The binder covered a positively charged patch on an ArnR1-like winged helix-turn-helix domain-containing protein from Sulfolobaceae. Lysines and arginines project from the loop at the start of the chain and from nearby helices, with a few hydrophobic side chains among them. The binder was a nanobody, and its three variable loops, CDR1 to CDR3, made the contacts.

The target sequence: MSRKRNRMEIIANILEECKGGIKKTRLMYKTNLSYRLFCKYTRLLEKKGLITFVDNEYRLTAKGYDYLNRVKEYINLLKKLKEMRESLEDLKDEKQLIKR

The starting nanobody: QVQLVESGGGSVQAGGSLRLSCAASGRTFSIDDMAWFRQAPGKERENVAVIDLEVDETYYAESVKGRFTISRDNAKNTVYLQMNSLKPEDTAVYYCAASDDPADNVYDPNEYDYWGQGTQVTVSS

Structure prediction before any mutation:
């Protein structure tokens, strides 16, 4: 079973796919969301003004572009922190290798 | 970590009412969905009711629609199951469950990360 995506991952996936405009059915397919979660998050994101539904397509708003860029930077910083933490833990593993 | 503690179980005559409570503690700010499940002896655990805490959407098993109501307090730390018009078929151990991440299939017990110890509900004829 695939791991469940957290809320932030779901939002980022939807916003990313909306950059060039996208039909509803294709957005649901591309994000691989259940109908329940697709409806929940597209409604929330539209209410927040991050996406809009015009001419039978979802489109990213200016506010949505800004939010997506910030979310991507946040995710990137979390990844960098994880790598730094693992690098520090490698010092402990290096001690085990050296004893040989 | 999230701990769930059920209360309010007991014995009641058919046609009666009970109200179950589930108190959540620990890192509760991350909980997206909370649910009630039940398991009768010799039967599989089944969903009873679900509440999506982000949007306050509720879901019910067909067998309890119109009789049971799931709700929550303002702080989102406690959910309730109001059980009216109880039948002997409702006799089971009732479990509270919660999920950190948004659930795709809210009825599937595998979607839920945290479980309470269960509380017995017995409905006599």
């Amino acid at each position: 079973m695939s791991r469940k995506r957290n809320r932030m991952e779901i939002i980022a996936n939807i916003l990313e796919e909306c950059k060039g405009g996208i039909k509803k059915t294709r957005l649901m397919y591309k994000t691989n969301l259940s109908y329940r979660l697709f409806c929940k998050y597209t409604r929330l994101l539209e209410k927040k003004g991050l996406i809009t539904f015009v001419d039978n397509e979802y489109r990213l708003t200016a506010k949505g572009y800004d939010y997506l860029n910030r979310v991507k930077e946040y995710i990137n910083l979390l990844k960098k922190l994880k790598e730094m933490r693992e690098s520090l833990e490698d010092l402990k593993d290096e001690k085990q290798l050296i004893k040989r | 970590q999230v701990q769930l503690v059920e209360s309010g179980g007991g014995s009641v005559q058919a046609g009666g009412s009970l109200r179950l409570s589930c108190a959540a503690s620990g890192r509760t700010f991350s909980i997206d969905d909370m649910a009630w499940f039940r398991q009768a002896p010799g039967k599989e655990r089944e969903n009873v009711a679900v509440i999506d805490l982000e949007v306050d959407e509720t879901y019910y098993a067909e067998s309890v629609k119109g009789r049971f109501t799931i709700s929550r307090d303002n702080a989102k730390n406690t959910v309730y199951l109001q059980m009216n018009s109880l039948k002997p078929e409702d006799t089971a151990v009732y479990y509270c469950a919660a999920s950190d991440d948004p659930a795709d299939n809210v009825y599937d017990p595998n979607e839920y990360d945290y479980w309470g110890q269960g509380t017995q509900v017995t409905v006599s004829s």

All structures and outcomes here were computed rather than measured, so any predicted effect on binding may be mistaken. Residues are numbered sequentially along each chain, without an antibody numbering scheme.

At the start, the nanobody's D33, D52 and E54 formed salt bridges across the target's helical residues R7, R36 and K40. CDR3 met the target's loop residues K4, N6 and S34, and its P102 rested against the target's I10, L37 and Y41. Each candidate carried one or two replacements in the nanobody and was compared with the working design, the best one up to that point.

The first candidate combined Y59->D in CDR2 with D113->W in CDR3, and the model made it far less likely to bind. Y59 had hydrogen-bonded to the target's R36, and D113 had formed a salt bridge with the target's K4. The candidate could not be placed reliably on the target. Aspartate is much shorter than tyrosine and tryptophan has no charge to offer a lysine, so either change could have been responsible.

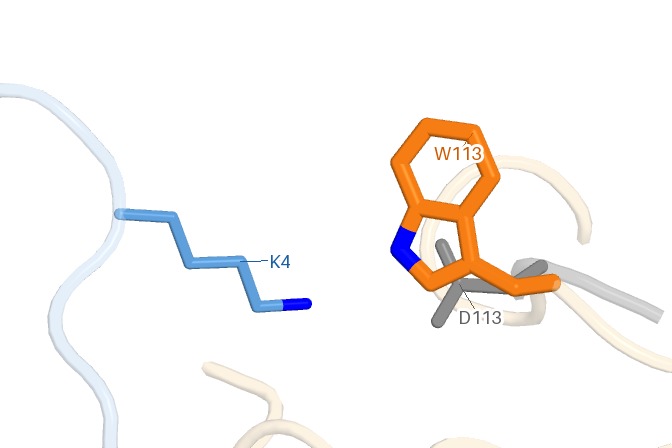
D113->W beside the target's K4, with the old side chain gray, the new one orange and target residues blue. Dashes in these pictures mark polar contacts in a single prediction; only those that persist from model to model count as bonds in the text.

D33->E in CDR1 and D101->P in CDR3 were together expected to help. The longer E33 kept the salt bridge with the target's R36. D101 had lain against the target's K4 and N6, while P101 lay against K4 and R5. The backbone hydrogen bond to K4 moved to the neighboring P102, which lost contact with the target's Y41. Proline may have stiffened the loop in a useful shape, though the credit could not be divided. Both replacements entered the working design.

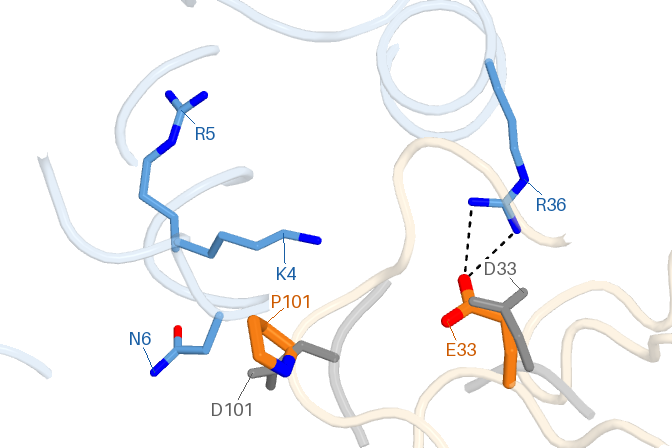
D101->P and D33->E with the target's K4, R5, N6 and R36.

Next came E33->H with A103->Y in CDR3, a pair predicted to hurt badly. E33 had paired with the target's R36, and the backbone of A103 had hydrogen-bonded to the same residue. No dependable binding arrangement emerged. Histidine gave up the negative charge, and tyrosine may have been too large for a spot that had held a methyl group.

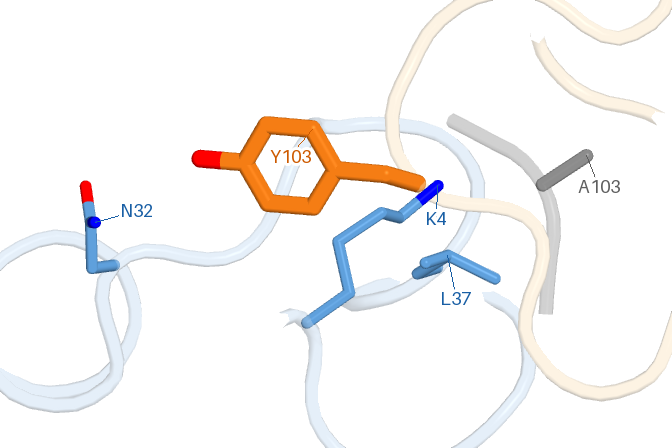
A103->Y laid onto the earlier design's pose, with the target's K4, N32 and L37.

E57->W, alone in CDR2, left the nanobody much less likely to bind, by the model. E57 had made no consistent contact with the target, yet the variant had no clear position on it. The contacts did not explain this, although losing an acid near a basic surface, or adding a bulky ring, might have mattered.

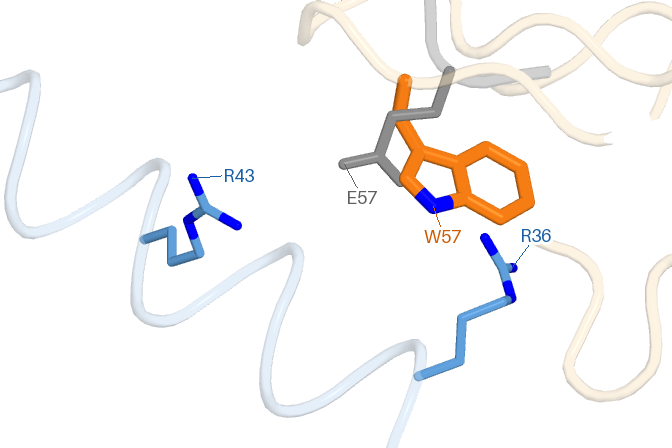
E57->W with the target's R36 and R43.

Another CDR2 replacement, V55->Y, was expected to do considerable harm. In the working design V55 only grazed the target's K40, and with tyrosine the complex became uncertain. A light contact did not necessarily mean there was room for an aromatic ring.

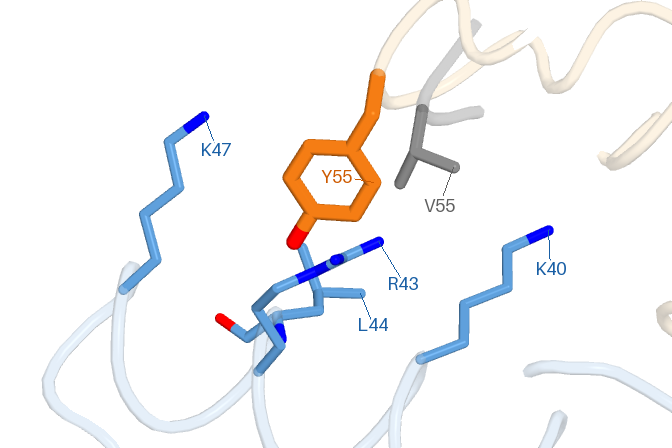
V55->Y with the target's K40, R43, L44 and K47.

With D32->L in CDR1 and Y59->S, predicted binding became less likely. D32 had brushed the target's R7 and Y41, and leucine settled against R7. Serine, however, lost the hydrogen bond from Y59 to the target's R36. Elsewhere, the nanobody's E33 gained a salt bridge to K40, its E54 and P102 picked up contacts with Y41, and P102 lost its backbone bond to K4. The added contacts apparently did not make up for what the pair had removed.

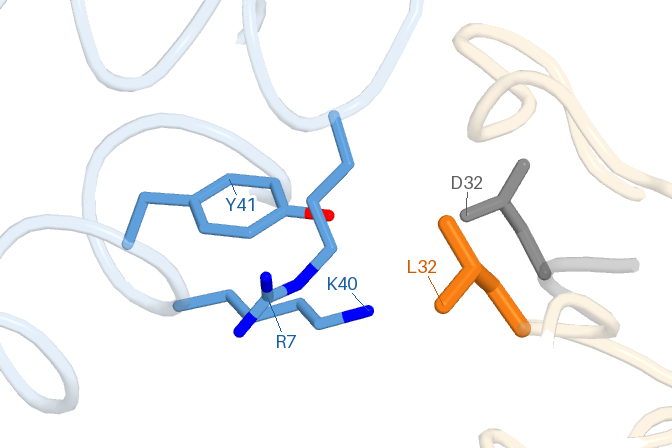
D32->L with the target's R7, K40 and Y41.

Y59->F and the CDR3 replacement E111->W were jointly expected to hurt. Without the tyrosine hydroxyl, F59 could not hydrogen-bond to the target's R36 and scarcely reached it. E111 had by then been forming a salt bridge with the target's K4, whereas tryptophan simply leaned on the lysine. The nanobody's D113 took up a bridge to K4, but P102 lost its backbone bond there. Both replacements traded a polar interaction for a nonpolar one, which may have suited these charged partners poorly.

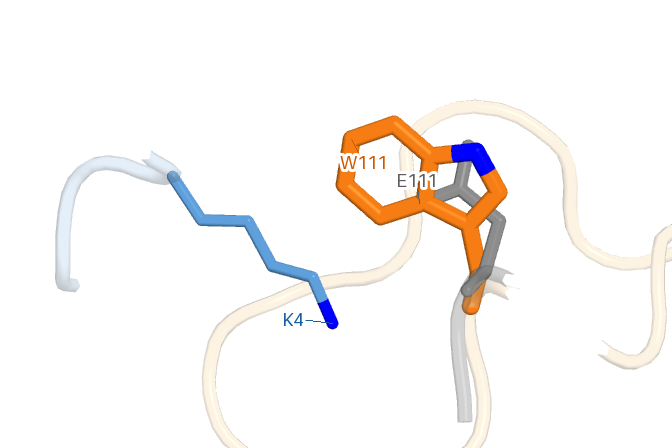
E111->W beside the target's K4.

The candidate carrying V106->L and E111->I, both in CDR3, was far less likely to bind according to the model. V106 had rested on the target's R36 and E111 had paired with its K4, but the new complex was too uncertain to read. The lost charge and the altered shape beside R36 were both plausible causes.

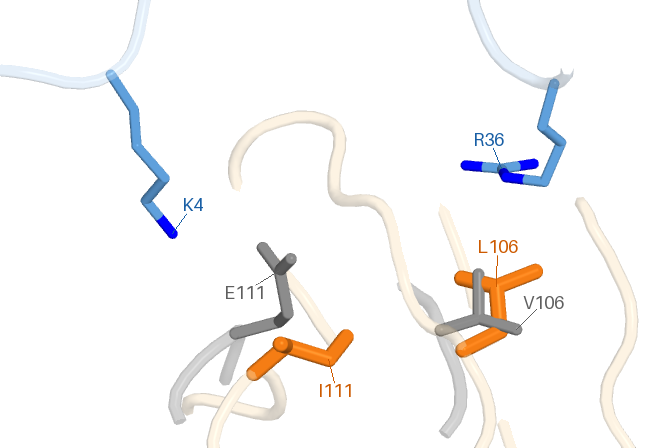
V106->L and E111->I with the target's K4 and R36.

Pairing V106->L with E33->L was predicted to hurt. Leucine at 106 lay against the target's R36 as valine had, but leucine at 33 lost the salt bridge to R36 and found no lasting contact. The nanobody's Y59 and P102 also lost their hydrogen bonds, although its D32 gained a bridge to the target's K40. Losing the acid was a reasonable suspect, but leucine at 106 had also been in the previous candidate and could not be cleared.

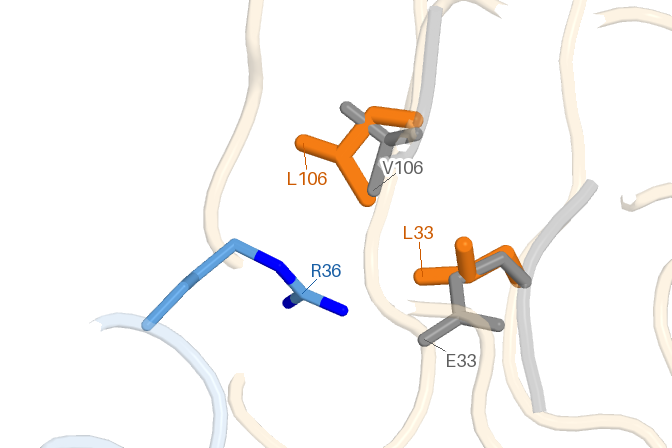
V106->L and E33->L around the target's R36.

E54->P in CDR2, together with P101->K, made binding less likely in the model. E54 had formed salt bridges with the target's R7 and K40 and touched L44, while proline kept only a contact with K40. K101 still touched the target's K4 but no longer R5, and it brought positive charge to an already positive surface. The nanobody's F29, D32 and E33 made new bonds to R7 or K40, evidently without compensating, and its D104 lay less closely against the target's S34.

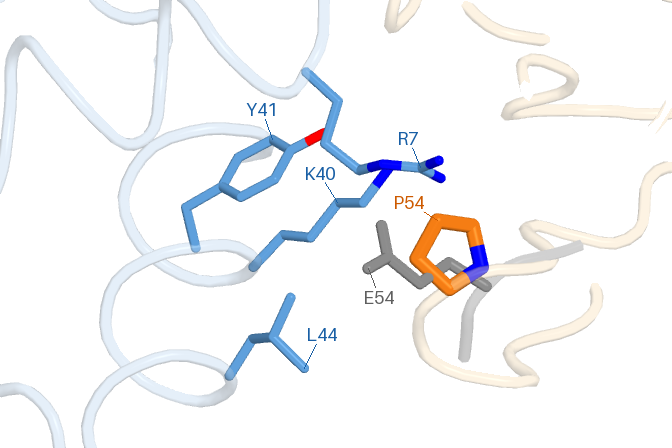
E54->P with the target's R7, K40, Y41 and L44.

On its own, D52->Y in CDR2 was expected to hurt severely. D52 had formed salt bridges with both R36 and K40 of the target, and without it the model found no convincing complex. Tyrosine changed size and charge at once, so this candidate could not show which mattered.

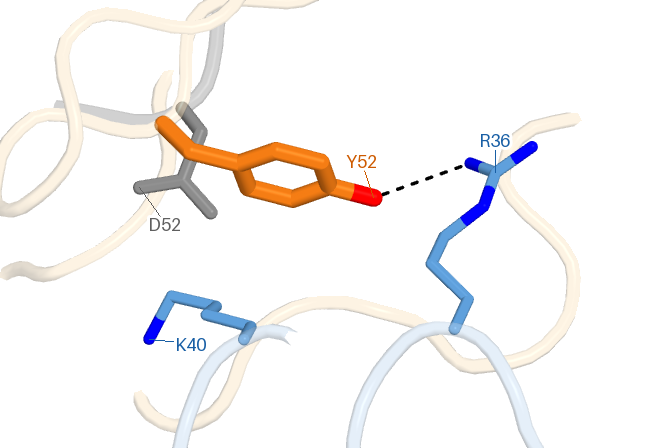
D52->Y with the target's R36 and K40.

D52->N also left the nanobody far less likely to bind, by the model, and again its placement was unreliable. Asparagine is almost the same size as aspartate and can still form hydrogen bonds, but it is neutral. That pointed to the negative charge shared between the target's R36 and K40 as the important feature.

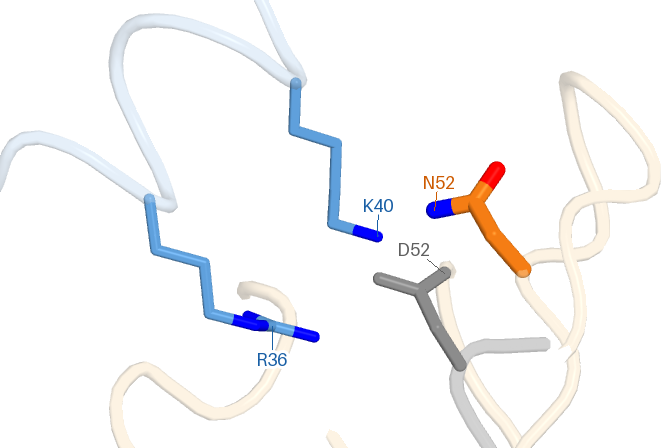
D52->N with the target's R36 and K40.

V55->I with D104->N in CDR3 was expected to help. Isoleucine, one carbon larger, turned a glancing contact with the target's K40 into a firm one. D104 had engaged only the target's S34, whereas N104 kept that partner, hydrogen-bonded to the backbone of N32 and S34, and nestled against L33 and L37. An amide can donate hydrogen bonds that a carboxylate cannot, which probably suited this uncharged stretch, though neither replacement was tested alone.

Elsewhere, the nanobody's P101, E111 and D113 gained bonds to the target's K4 as P102 lost its own. Its Y59 lost the hydrogen bond to R36, and its E54 kept the charge pairing with R7 but less close contact. Both replacements were carried forward.

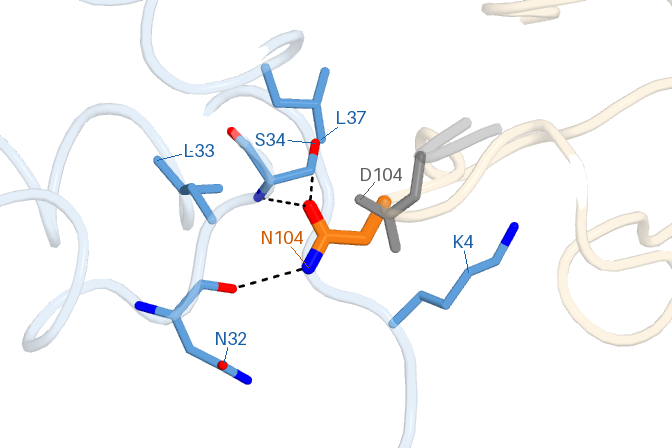
D104->N with the target's K4, N32, L33, S34 and L37.

Two CDR3 replacements, S99->G and A103->G, sharply lowered the predicted chance of binding. S99 had only skimmed the target's K4, and A103 had bonded to R36 through its backbone. Glycine could in principle keep that bond, yet no reliable complex was found. The glycines may have made the loop too flexible.

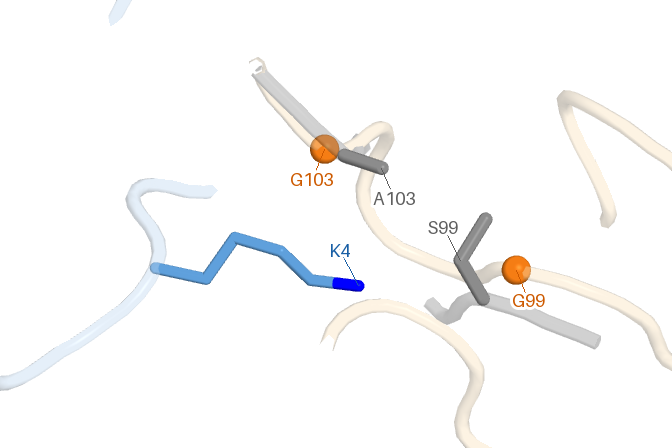
A103->G and S99->G near the target's K4.

S99->N by itself was predicted to hurt a great deal. Asparagine touched the target's K4 as lightly as serine had, and the only evident loss was the contact between the nanobody's N104 and the target's L37. That did little to explain so large an effect. The bigger side chain may have disturbed the shape of CDR3.

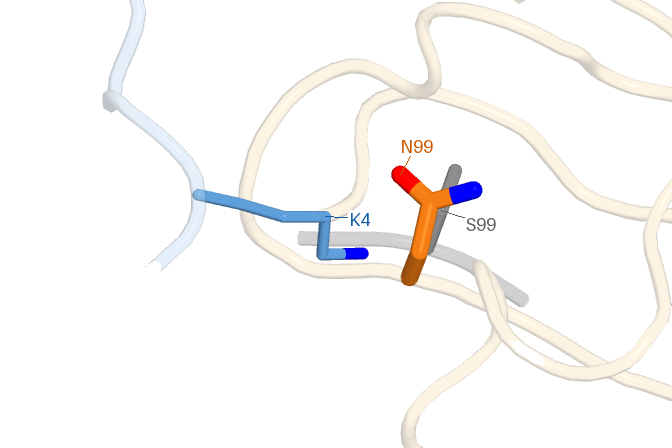
S99->N beside the target's K4.

With V106->I, the nanobody was more likely to bind, by the model. Isoleucine lay against the target's R36 just as valine had, so the contacts offered no clear explanation. It keeps valine's branch next to the backbone, which leucine lacks, and its extra carbon may have fitted better along the arginine's hydrocarbon stem. I106 joined the working design.

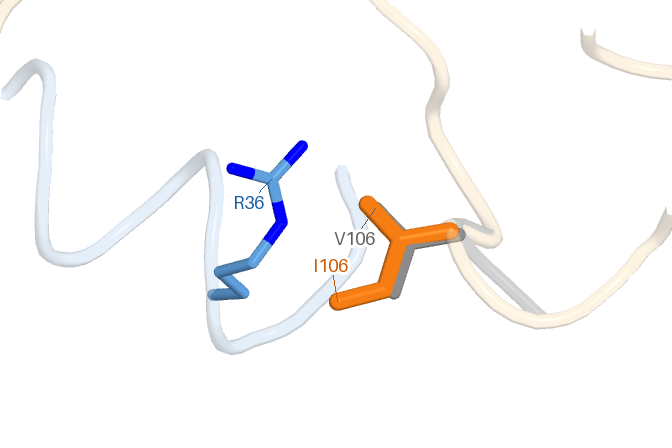
V106->I against the target's R36.

S99->A and N110->S, both in CDR3, were expected to make little difference. Alanine grazed the target's K4 as serine had. N110 had made no regular contact, and S110 just reached the target's M1. The serine hydroxyl at 99 therefore seemed dispensable, at least in this pairing. The working design stayed as it was.

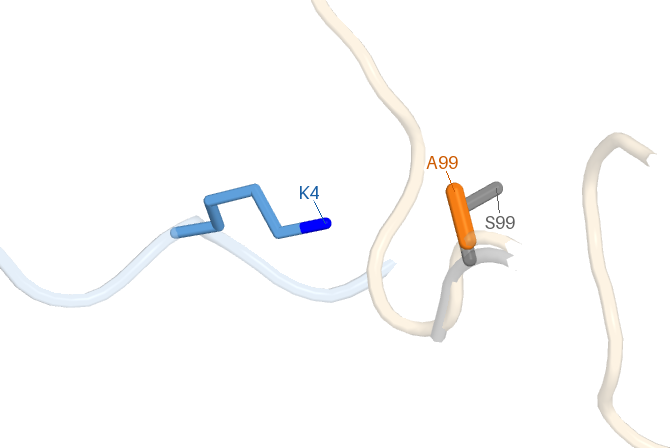
S99->A beside the target's K4.

The combination of D52->E and S99->F was far less likely to bind in the model's estimate, and had no trustworthy position on the target. Glutamate kept the charge that D52 had presented to the target's R36 and K40, but on a longer arm. Phenylalanine put a large ring where serine had brushed the target's K4. Since even asparagine had fared poorly at 99, the result could not be pinned on the glutamate.

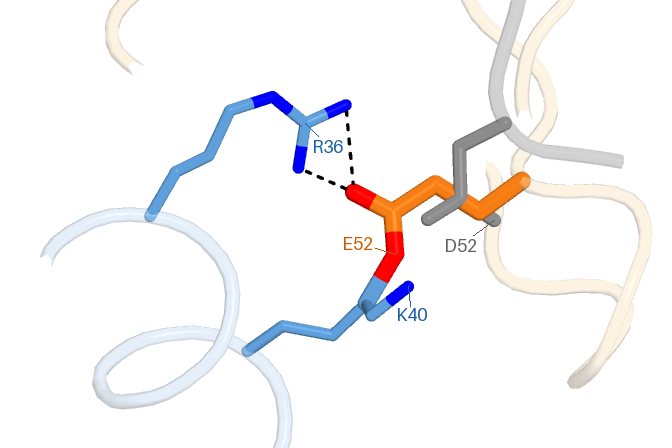
D52->E with the target's R36 and K40.

D52->Y returned alongside I106->P, and the pair was expected to hurt greatly. The replacements removed the acid between the target's R36 and K40 and the isoleucine resting on R36, and the complex could not be modelled with confidence. D52->Y had already been very damaging alone, so little could be learned about the proline.

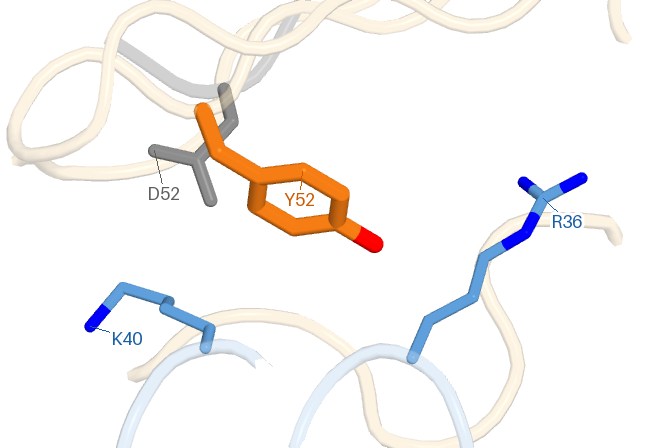
D52->Y, from the candidate that also carried I106->P, with the target's R36 and K40.

The best design overall carried D33->E, V55->I, D101->P, D104->N and V106->I. By the model it was far more likely to bind than the starting nanobody, and its interface was predicted with confidence.

Its sequence: QVQLVESGGGSVQAGGSLRLSCAASGRTFSIDEMAWFRQAPGKERENVAVIDLEIDETYYAESVKGRFTISRDNAKNTVYLQMNSLKPEDTAVYYCAASDPPANNIYDPNEYDYWGQGTQVTVSS

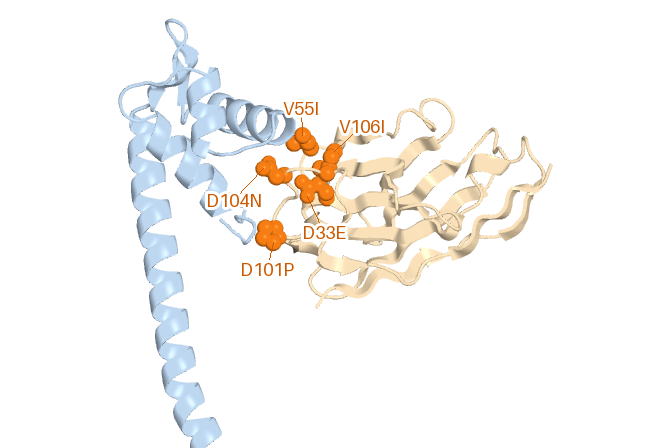
The whole final complex, with the target pale blue, the nanobody pale orange and the side chains that differ from the start as orange spheres.

Against this target, the predictions favored acids placed to meet specific basic residues. The clearest case was the nanobody's D52, between the target's R36 and K40, where even a neutral look-alike was costly. With less direct evidence, they also favored E33 facing R36, E54 facing R7 and K40, and E111 and D113 around K4. Beside these charges, the preferred design had isoleucines at 55 and 106 lying against the target's K40 and R36, and tyrosine at 59 against R36.

In CDR3, the predictions favored prolines at 101 and 102, along the target's opening loop and its I10 and L37, and a neutral amide at 104 to meet the backbone of the target's N32 and S34. They favored keeping alanine at 103, and serine or alanine at 99. They weighed against removing the interface acids, putting large aromatic rings at 55 or 57, enlarging residue 99, and substituting glycine at both 99 and 103.